The target is the head-to-tail stopper, with this sequence: MSTIPGWLLRHTVTIEAYIGDSAYSPLYAAPVTARAFVEEKVRTVRNRDGEEVVSSTTVYLLPTQDCPPESRVTTHTGRTASVITSALHDGGGLPTPDHREVTLT

We start from this antibody Fv, numbered sequentially along each chain: VH: QVQLVQSGAEVKKPGSSVKVSCKASGGTDTNYAIHWVRQAPGQGLEYLGYIYSALGLANYNEKFKGRVTITADKSTSTAYMELSSLRSEDTAVYYCARLFPSNPYDDDAYWGQGTMVTVSS VL: DVVMTQSPLSLPVTLGQPASISCRSSQSIVDDDGENNLYWFQQRPGQSPRRLIYKASNRASGVPDRFSGSGSGTDFTLKISRVEAEDVGVYYCMQPLYGPTTFGQGTKLEIK

Predicted structure:
């Protein structure tokens, strides 16, 4: 079974993984850089509260890259946004490559 | 053995659009991209973009932003490149190509035969 | 954009003699794995390009061993140890690491 190929992941993003909340603010792990494919595409997604929200950006990552909802992601253009959805795709027995698909505000 | 077969030559007027097809035959591997490259008469190679057909991910050279669209039909193993708002300087041979091996033991790389697009009034 | 600069642009060579083509990138094209993302293509007259060398030094399948690639970082070389009549054509280097993918200007090899 294949993983999303490295030559496809032409961008670099910075991920500050969400790890929880303090009394007054969200808490984030130390920033890490990751290779990514950044797609600027407007679409409607559901957040974790079930609300429909608009995403402007989808980020494709290696399946092993942690990036849970509420994480901060800074794209290769310098824009920082929050993760709405984070889904691990394992291909389901098909020849589709494994990857993580993340939508941003 | 993979072959990339492109659609036939086209003559177009300025301001119109052209859609070139590229059919892959002889292979079942989907872990590759189809790249599009053009070559004006007597000139070098110029990159347009690619599509990674397994996920439908396309990436474009910004020089062509807003004018080029690259798509794929997985059921027919065919990629398409559409260039709009054609100008005389878009006259070129348009190639599709599979440029990179899908694994380290298989270095398959193929170019289509090219499609001449002539833009003239 | 990463600019790929080839030299010479015209290369007349006596049959049986060696040929050497230089390609320089405007910035390093070494990826995070330490691989040089430099590719060489050959285009014979009237034909589509074909890949000769991938990742700077690896000869593609079916390419004669008289072709070799070398170099690292920003400076790369394609060598033909003994030029044959079938080697006439235009040679391009290419980098795909940084978007957009860019090609060198091409080097026209011809027999004098």
């Amino acid at each position: 079974m294949s993983t999303i190929p490295g030559w496809l992941l032409r961008h670099t993003v910075t991920i500050e993984a969400y790890i929880g909340d303090s009394a007054y603010s969200p808490l984030y792990a130390a920033p890490v850089t990751a290779r990514a494919f950044v797609e600027e595409k407007v679409r409607t997604v559901r957040n974790r509260d079930g609300e429909e929200v608009v995403s402007s950006t989808t980020v494709y990552l290696l399946p092993t890259q942690d990036c849970p909802p509420e994480s901060r992601v800074t794209t290769h253009t310098g824009r920082t946004a929050s993760v709405i959805t984070s889904a691990l795709h394992d291909g389901g027995g098909l020849p589709t490559p494994d990857h993580r698909e993340v939508t941003l505000t | 053995q993979v072959q990339l077969v492109q659609s036939g030559a086209e003559v177009k007027k300025p301001g119109s659009s052209v859609k070139v097809s590229c059919k892959a035959s002889g292979g079942t591997d989907t872990n590759y991209a189809i790249h599009w490259v053009r070559q004006a008469p007597g000139q070098g190679l110029e990159y347009l973009g690619y599509i990674y057909s397994a996920l439908g991910l396309a990436n474009y050279n910004e020089k062509f932003k807003g004018r080029v669209t690259i798509t794929a039909d997985k059921s027919t193993s065919t990629a398409y490149m559409e260039l709009s708002s054609l100008r005389s300087e878009d006259t070129a041979v348009y190639y599709c190509a599979r440029l990179f091996p899908s694994n380290p033991y298989d270095d398959d790389a193929y170019w289509g035969q090219g499609t001449m697009v002539t833009v003239s009034s | 954009d990463v600019v790929m600069t080839q030299s010479p642009l015209s290369l007349p060579v006596t049959l049986g003699q060696p040929a050497s083509i230089s390609c320089r990138s405007s910035q390093s094209i070494v990826d995070d794995d330490g691989e040089n993302n430099l590719y060489w293509f050959q285009q014979r007259p009237g034909q589509s390009p074909r890949r000769l060398i991938y990742k700077a030094s690896n000869r593609a399948s079916g390419v004669p061993d008289r072709f070799s690639g070398s170099g690292s970082g920003t400076d790369f070389t394609l060598k033909i140890s003994r030029v044959e009549a079938e080697d006439v054509g235009v040679y391009y280097c290419m980098q795909p690491l940084y978007g957009p993918t860019t090609f060198g200007q091409g080097t026209k090899l011809e027999i004098k």

All structures here, and all verdicts on binding, are computed rather than measured.

Our first trial puts glutamine in place of heavy Asn31 and asparagine in place of heavy Leu55. It ranks lower than the parent, our best design so far. Asn31 only grazes the target, but Leu55 rests against target Ile4, Pro97 and His99. A polar amide may suit that largely nonpolar patch poorly, though the variant yields no reliable pose to check.

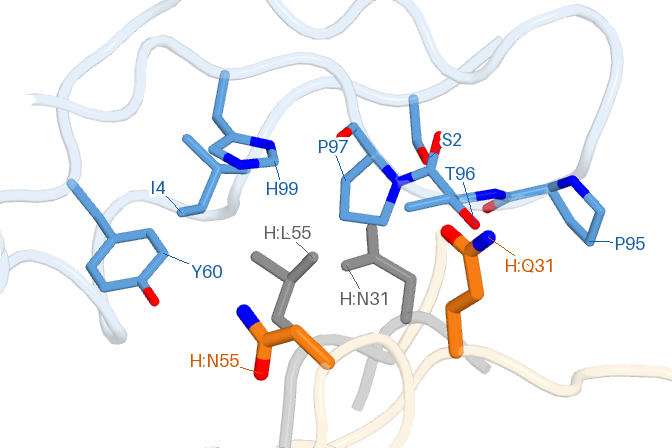
Heavy Gln31 and Asn55 laid onto the parent's pose near target Ser2, Ile4 and Pro97, with old side chains gray, new ones orange and target residues blue. Only one of the repeated predictions is pictured each time, with dashes for its possible hydrogen bonds; the text follows the consensus of the predictions, so the two can differ.

Next we try glutamine in place of heavy Tyr50 and asparagine in place of light Asp32. Predicted affinity is lower. Tyr50 lies against target Leu8 and Arg10, while Asp32 brushes target Arg35. The new contacts are uncertain, and either substitution could be responsible.

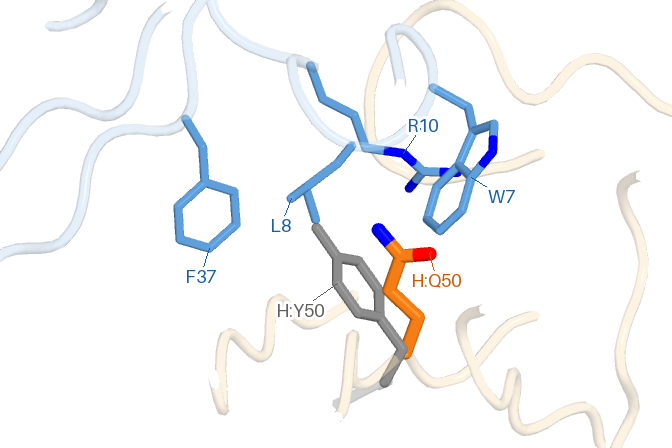
Glutamine in place of heavy Tyr50, near target Trp7, Leu8 and Arg10.

With leucine in place of heavy Phe100 and aspartate in place of heavy Ser102, the modelled interface improves. Leucine keeps the packing against target Trp7, and Asp102 just reaches that residue and target Pro5, where serine had no stable contact. Heavy Asn31 also gains a hydrogen bond to the backbone of target Pro95. We cannot divide the credit, and both substitutions carry forward.

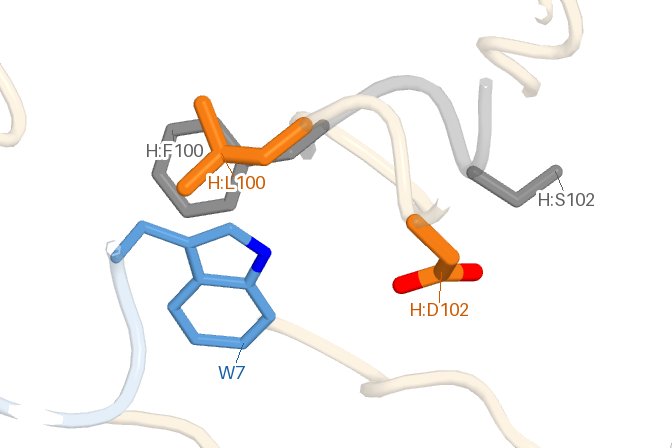
Leucine and aspartate at heavy positions 100 and 102, beside target Trp7.

Now take tyrosine in place of heavy Asn31. The ranking is about the same. Hydrogen bonds to target Ser2 and the Pro95 backbone give way to packing against that proline, and heavy Asn59 gains a hydrogen bond to target Arg10. These may offset each other. We keep the parent.

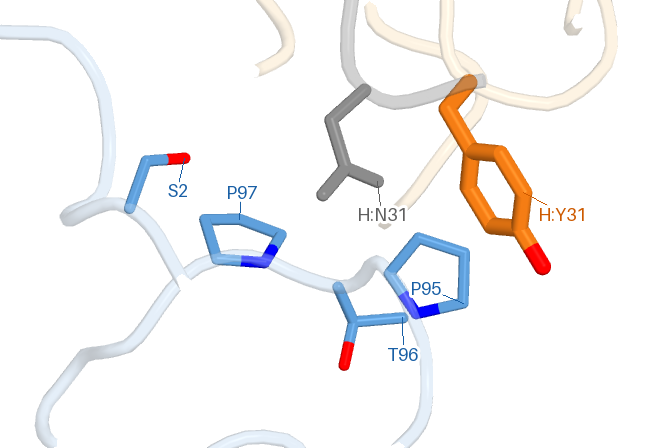
Tyrosine in place of heavy Asn31, near target Ser2 and Pro95.

Threonine in place of heavy Asn31, with tryptophan in place of heavy Leu55, is expected to reduce affinity sharply. Asparagine's hydrogen bonds are at stake, and tryptophan may be too bulky for leucine's place among target Ile4, Tyr60, Pro97 and His99. Without a dependable pose, that remains an inference.

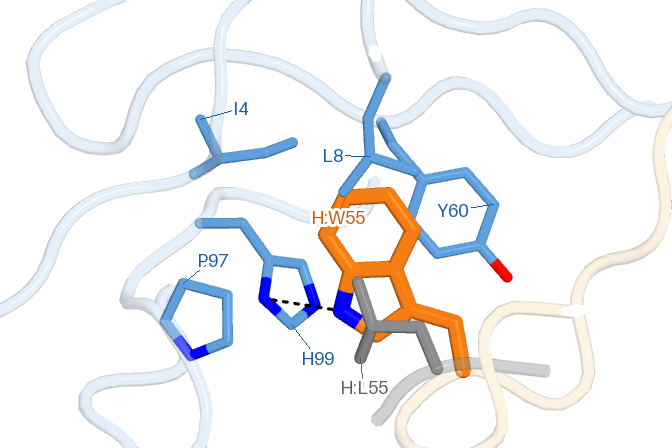
Tryptophan in place of heavy Leu55, among target Ile4, Tyr60, Pro97 and His99.

What about tyrosine in place of heavy Asn31 and isoleucine in place of heavy Leu55? This ranks worse, with its pose unresolved. Tyrosine alone is tolerated, so suspicion falls on isoleucine. It is hydrophobic like leucine but branches nearer the backbone, which suggests that shape matters here.

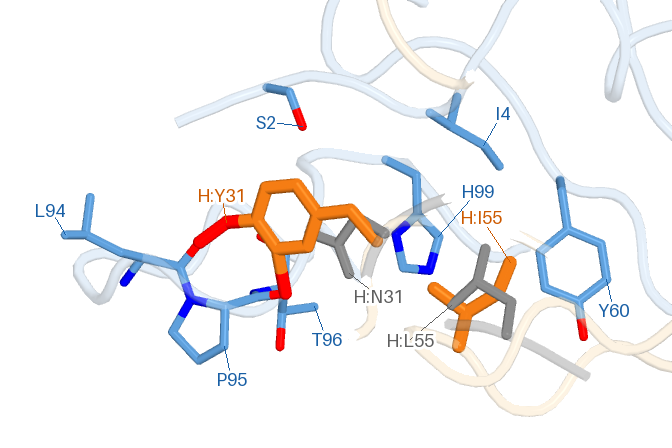
Tyrosine and isoleucine at heavy positions 31 and 55, near target Ile4, Tyr60 and Pro95.

We turn to leucine in place of heavy Ser53 and aspartate in place of light Pro100. The pair ranks higher and becomes the parent. Position 53 has no lasting target contact before or after, and position 100 loses its slight touch on target Arg10. Neighboring light Gly99 gains a backbone hydrogen bond to that arginine, while heavy Asn31 loses its bond to target Pro95. Removing proline may let the loop adjust, but neither substitution is tested alone.

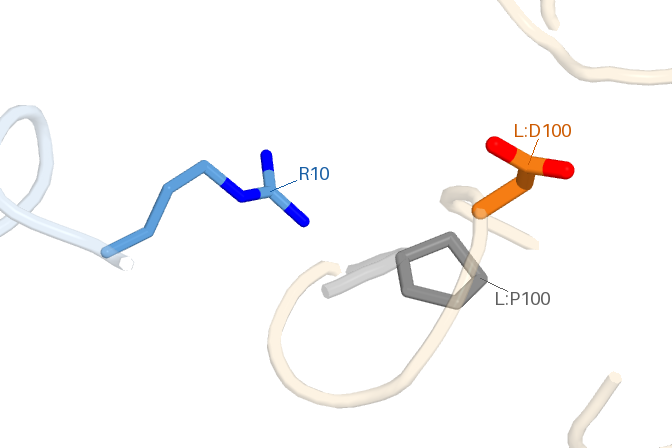
Aspartate in place of light Pro100, near target Arg10.

Asparagine in place of heavy Asp107 leaves predicted affinity essentially unchanged. Neither side chain engages the target, so this charge appears dispensable. The parent stays.

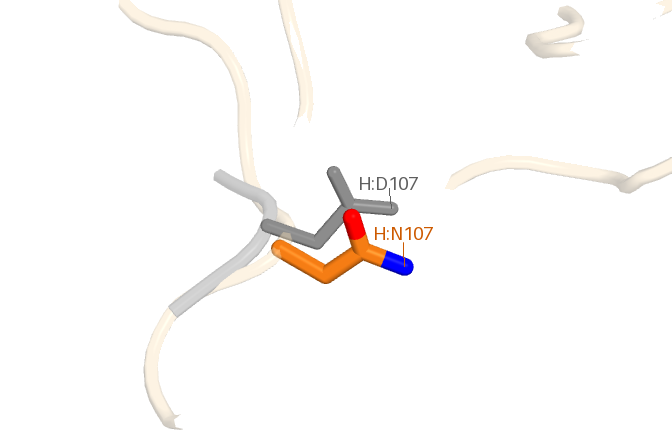
Asparagine in place of heavy Asp107, with no target residue close enough to draw.

Put valine in place of heavy Leu57 and phenylalanine in place of heavy Pro101, and the modelled interface deteriorates greatly. Leu57 sits against target Leu8, Phe37 and Tyr60, while Pro101 skims target Trp7. Valine may be too short, or phenylalanine may disturb the loop; we have no trustworthy pose to tell us.

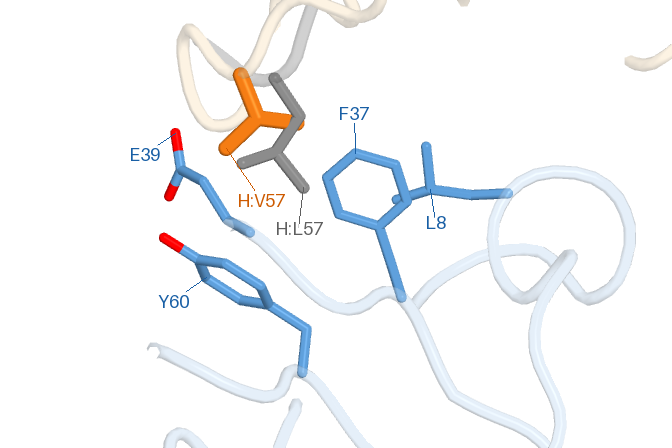
Valine in place of heavy Leu57, near target Leu8, Phe37 and Tyr60.

The next trial combines asparagine in place of heavy Leu55 with methionine in place of heavy Pro101. It ranks far lower and cannot be placed reliably. Losing leucine's packing against target Ile4, Tyr60 and His99 is a plausible cause, as is loosening the loop beside target Trp7.

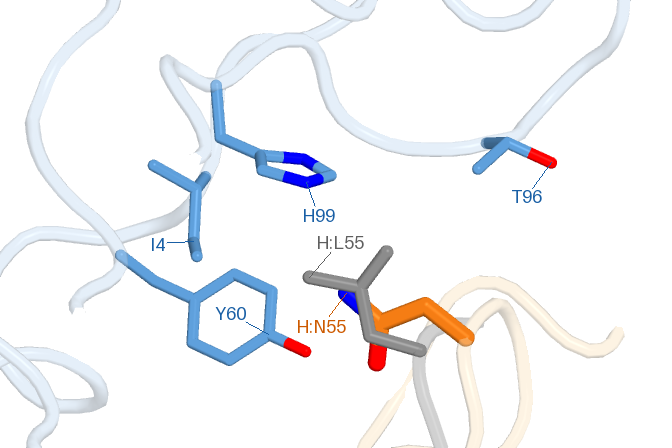
Asparagine in place of heavy Leu55, near target Ile4, Tyr60 and His99.

With glutamate in place of heavy Pro104 and tyrosine in place of heavy Asp107, the ranking hardly moves. Neither position holds a target contact before or after, which probably explains the tolerance. Neither substitution is kept.

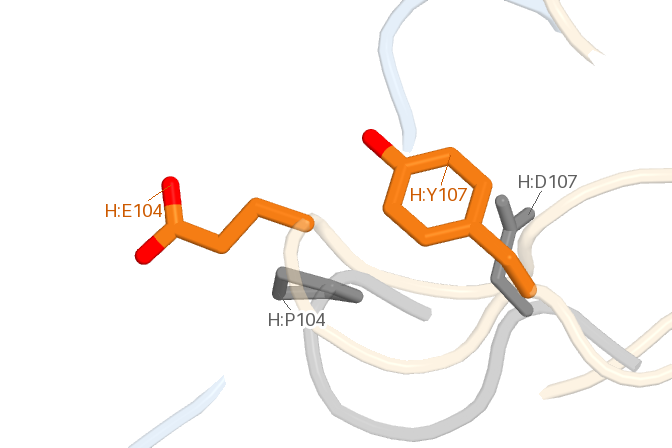
Glutamate and tyrosine at heavy positions 104 and 107, with no target residue in drawing range.

Consider glutamate in place of heavy Tyr50 and proline in place of light Leu97. Predicted affinity holds about level, so the parent stays. Position 50 stops packing against target Trp7 and Leu8, position 97 shifts its faint contact from target Arg10 to Trp7, and heavy Asp102 loses a hydrogen bond to Trp7. A new salt bridge between light Asp100 and target Arg10 may compensate. In this setting, Tyr50 appears replaceable.

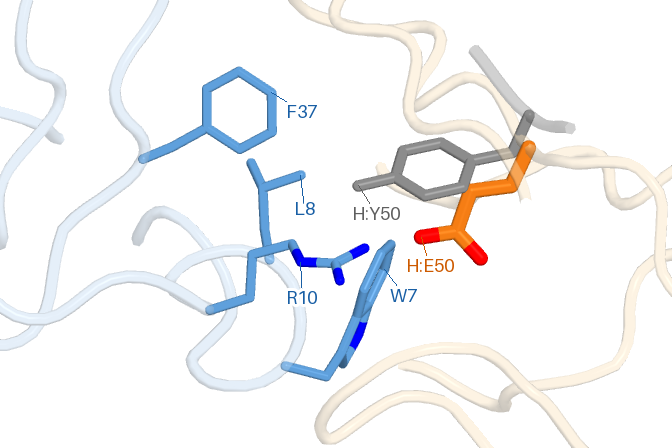
Glutamate in place of heavy Tyr50, near target Trp7, Leu8 and Arg10.

Leucine in place of heavy Tyr52, together with valine in place of heavy Leu57, ranks far worse. The tyrosine ring covers target Pro5, Leu8 and Pro97, so both substitutions shrink side chains that meet hydrophobic surface. No convincing pose emerges. Valine has now featured in two large drops, but never alone.

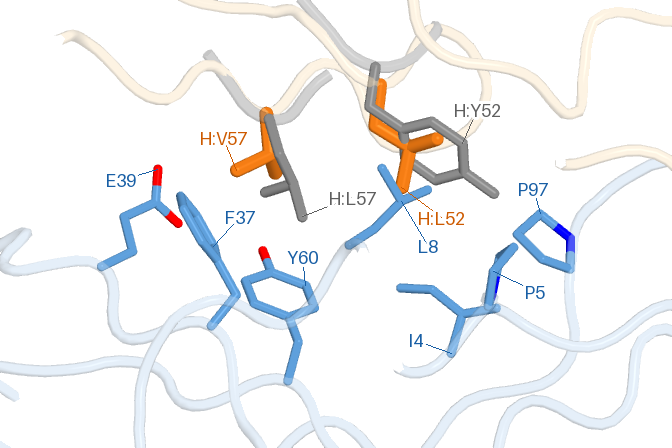
Leucine and valine at heavy positions 52 and 57, near target Pro5, Leu8, Phe37 and Pro97.

Valine in place of heavy Thr30 ranks alongside the parent and is set aside. These similarly shaped residues both just brush target Pro95, so the hydroxyl seems to add little.

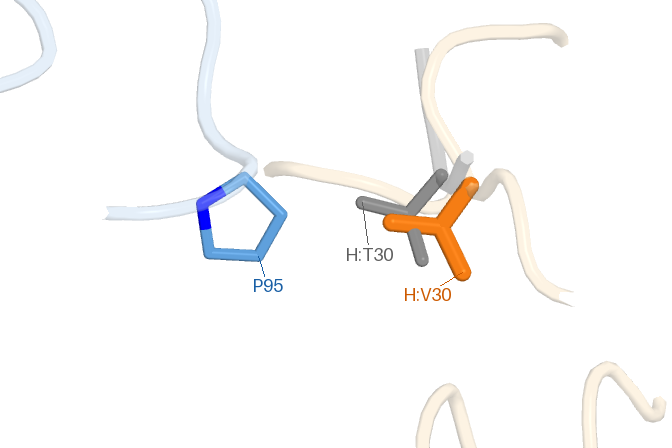
Valine in place of heavy Thr30, beside target Pro95.

Next door, leucine in place of heavy Asp29 is expected to reduce affinity. Neither residue makes a stable target contact. Elsewhere, heavy Asp102 loses its hydrogen bond to target Trp7, while heavy Asn59 meets target Phe37 and light Asp100 forms a salt bridge with target Arg10. These mixed changes do not explain the result.

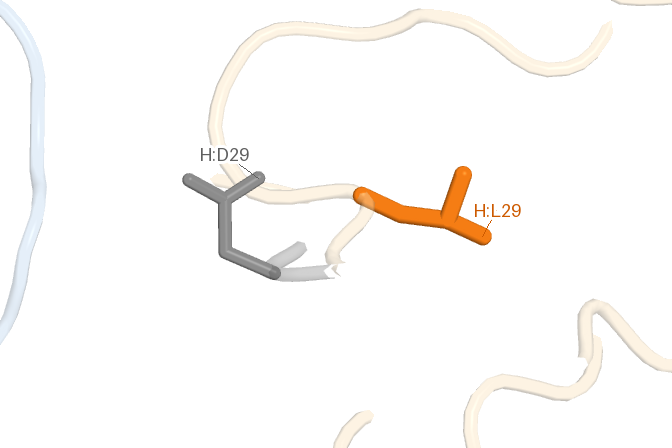
Leucine in place of heavy Asp29, with the parent laid onto the new pose and no target residue in range.

Now we put asparagine in place of light Pro96. Predicted affinity is much higher, and this becomes the parent. Where proline had no persistent contact, asparagine lightly touches target Trp7. Around it, light Tyr98 gains packing against target Gly6 and Trp7, and heavy Pro104 against target Ser2, although light Gly99 loses its bond to target Arg10. The benefit is probably indirect, with a freer backbone letting the loop settle against the target's helix.

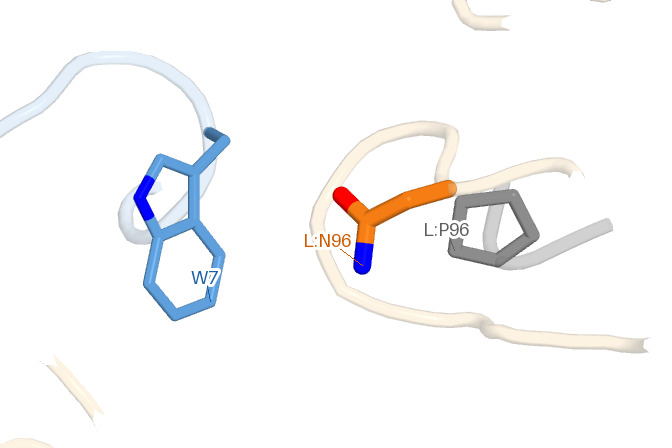
Asparagine in place of light Pro96, beside target Trp7.

Aspartate in place of light Ala60 makes no appreciable difference to the ranking and is not kept. Both residues lie away from the target.

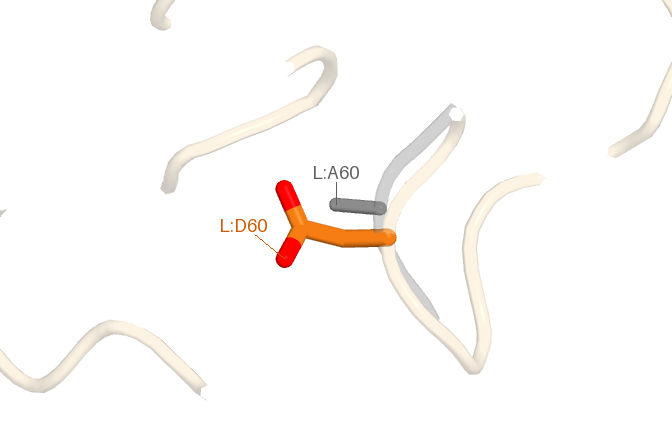
Aspartate in place of light Ala60, with no target residue near enough to show.

Our best design therefore carries heavy Leu53, Leu100 and Asp102 with light Asn96 and Asp100. It ranks far better than the start, and its interface is predicted with confidence.

Here is its sequence: VH: QVQLVQSGAEVKKPGSSVKVSCKASGGTDTNYAIHWVRQAPGQGLEYLGYIYLALGLANYNEKFKGRVTITADKSTSTAYMELSSLRSEDTAVYYCARLLPDNPYDDDAYWGQGTMVTVSS VL: DVVMTQSPLSLPVTLGQPASISCRSSQSIVDDDGENNLYWFQQRPGQSPRRLIYKASNRASGVPDRFSGSGSGTDFTLKISRVEAEDVGVYYCMQNLYGDTTFGQGTKLEIK

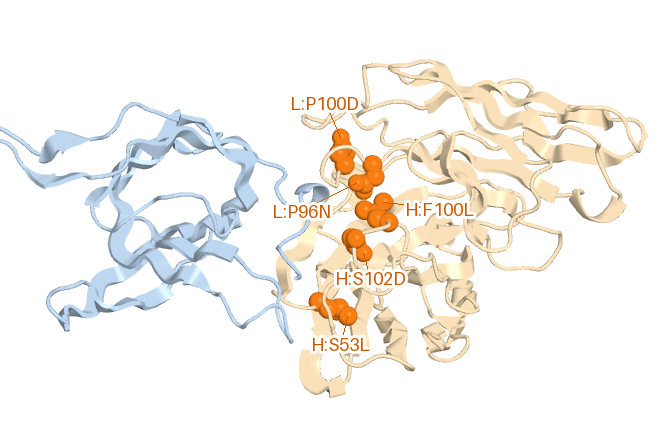
The whole final complex, with the target pale blue, the binder pale orange and side chains that differ from the start as orange spheres.

So what does this target want? The predictions favor enclosing its Trp7 with heavy Ala33, Tyr50 and Leu100 and light Tyr98, plus a hydrogen-bond acceptor at heavy 102. They favor hydrophobic cover from the second heavy-chain binding loop: an aromatic ring at 52 over target Pro5, Leu8 and Pro97, leucine at 55 against target Ile4, Tyr60, Pro97 and His99, and leucine at 57 against target Phe37 and Tyr60. In the light chain they favor asparagine over proline at 96, the clearest single gain.

They argue against leucine at heavy 29 and, on the evidence of paired substitutions only, against changing the size, shape or polarity of heavy Leu55, shrinking heavy 52 or 57, or replacing heavy Pro101. Heavy 30, 31 and 107 and light 60 each tolerate a substitution, but with no predicted gain.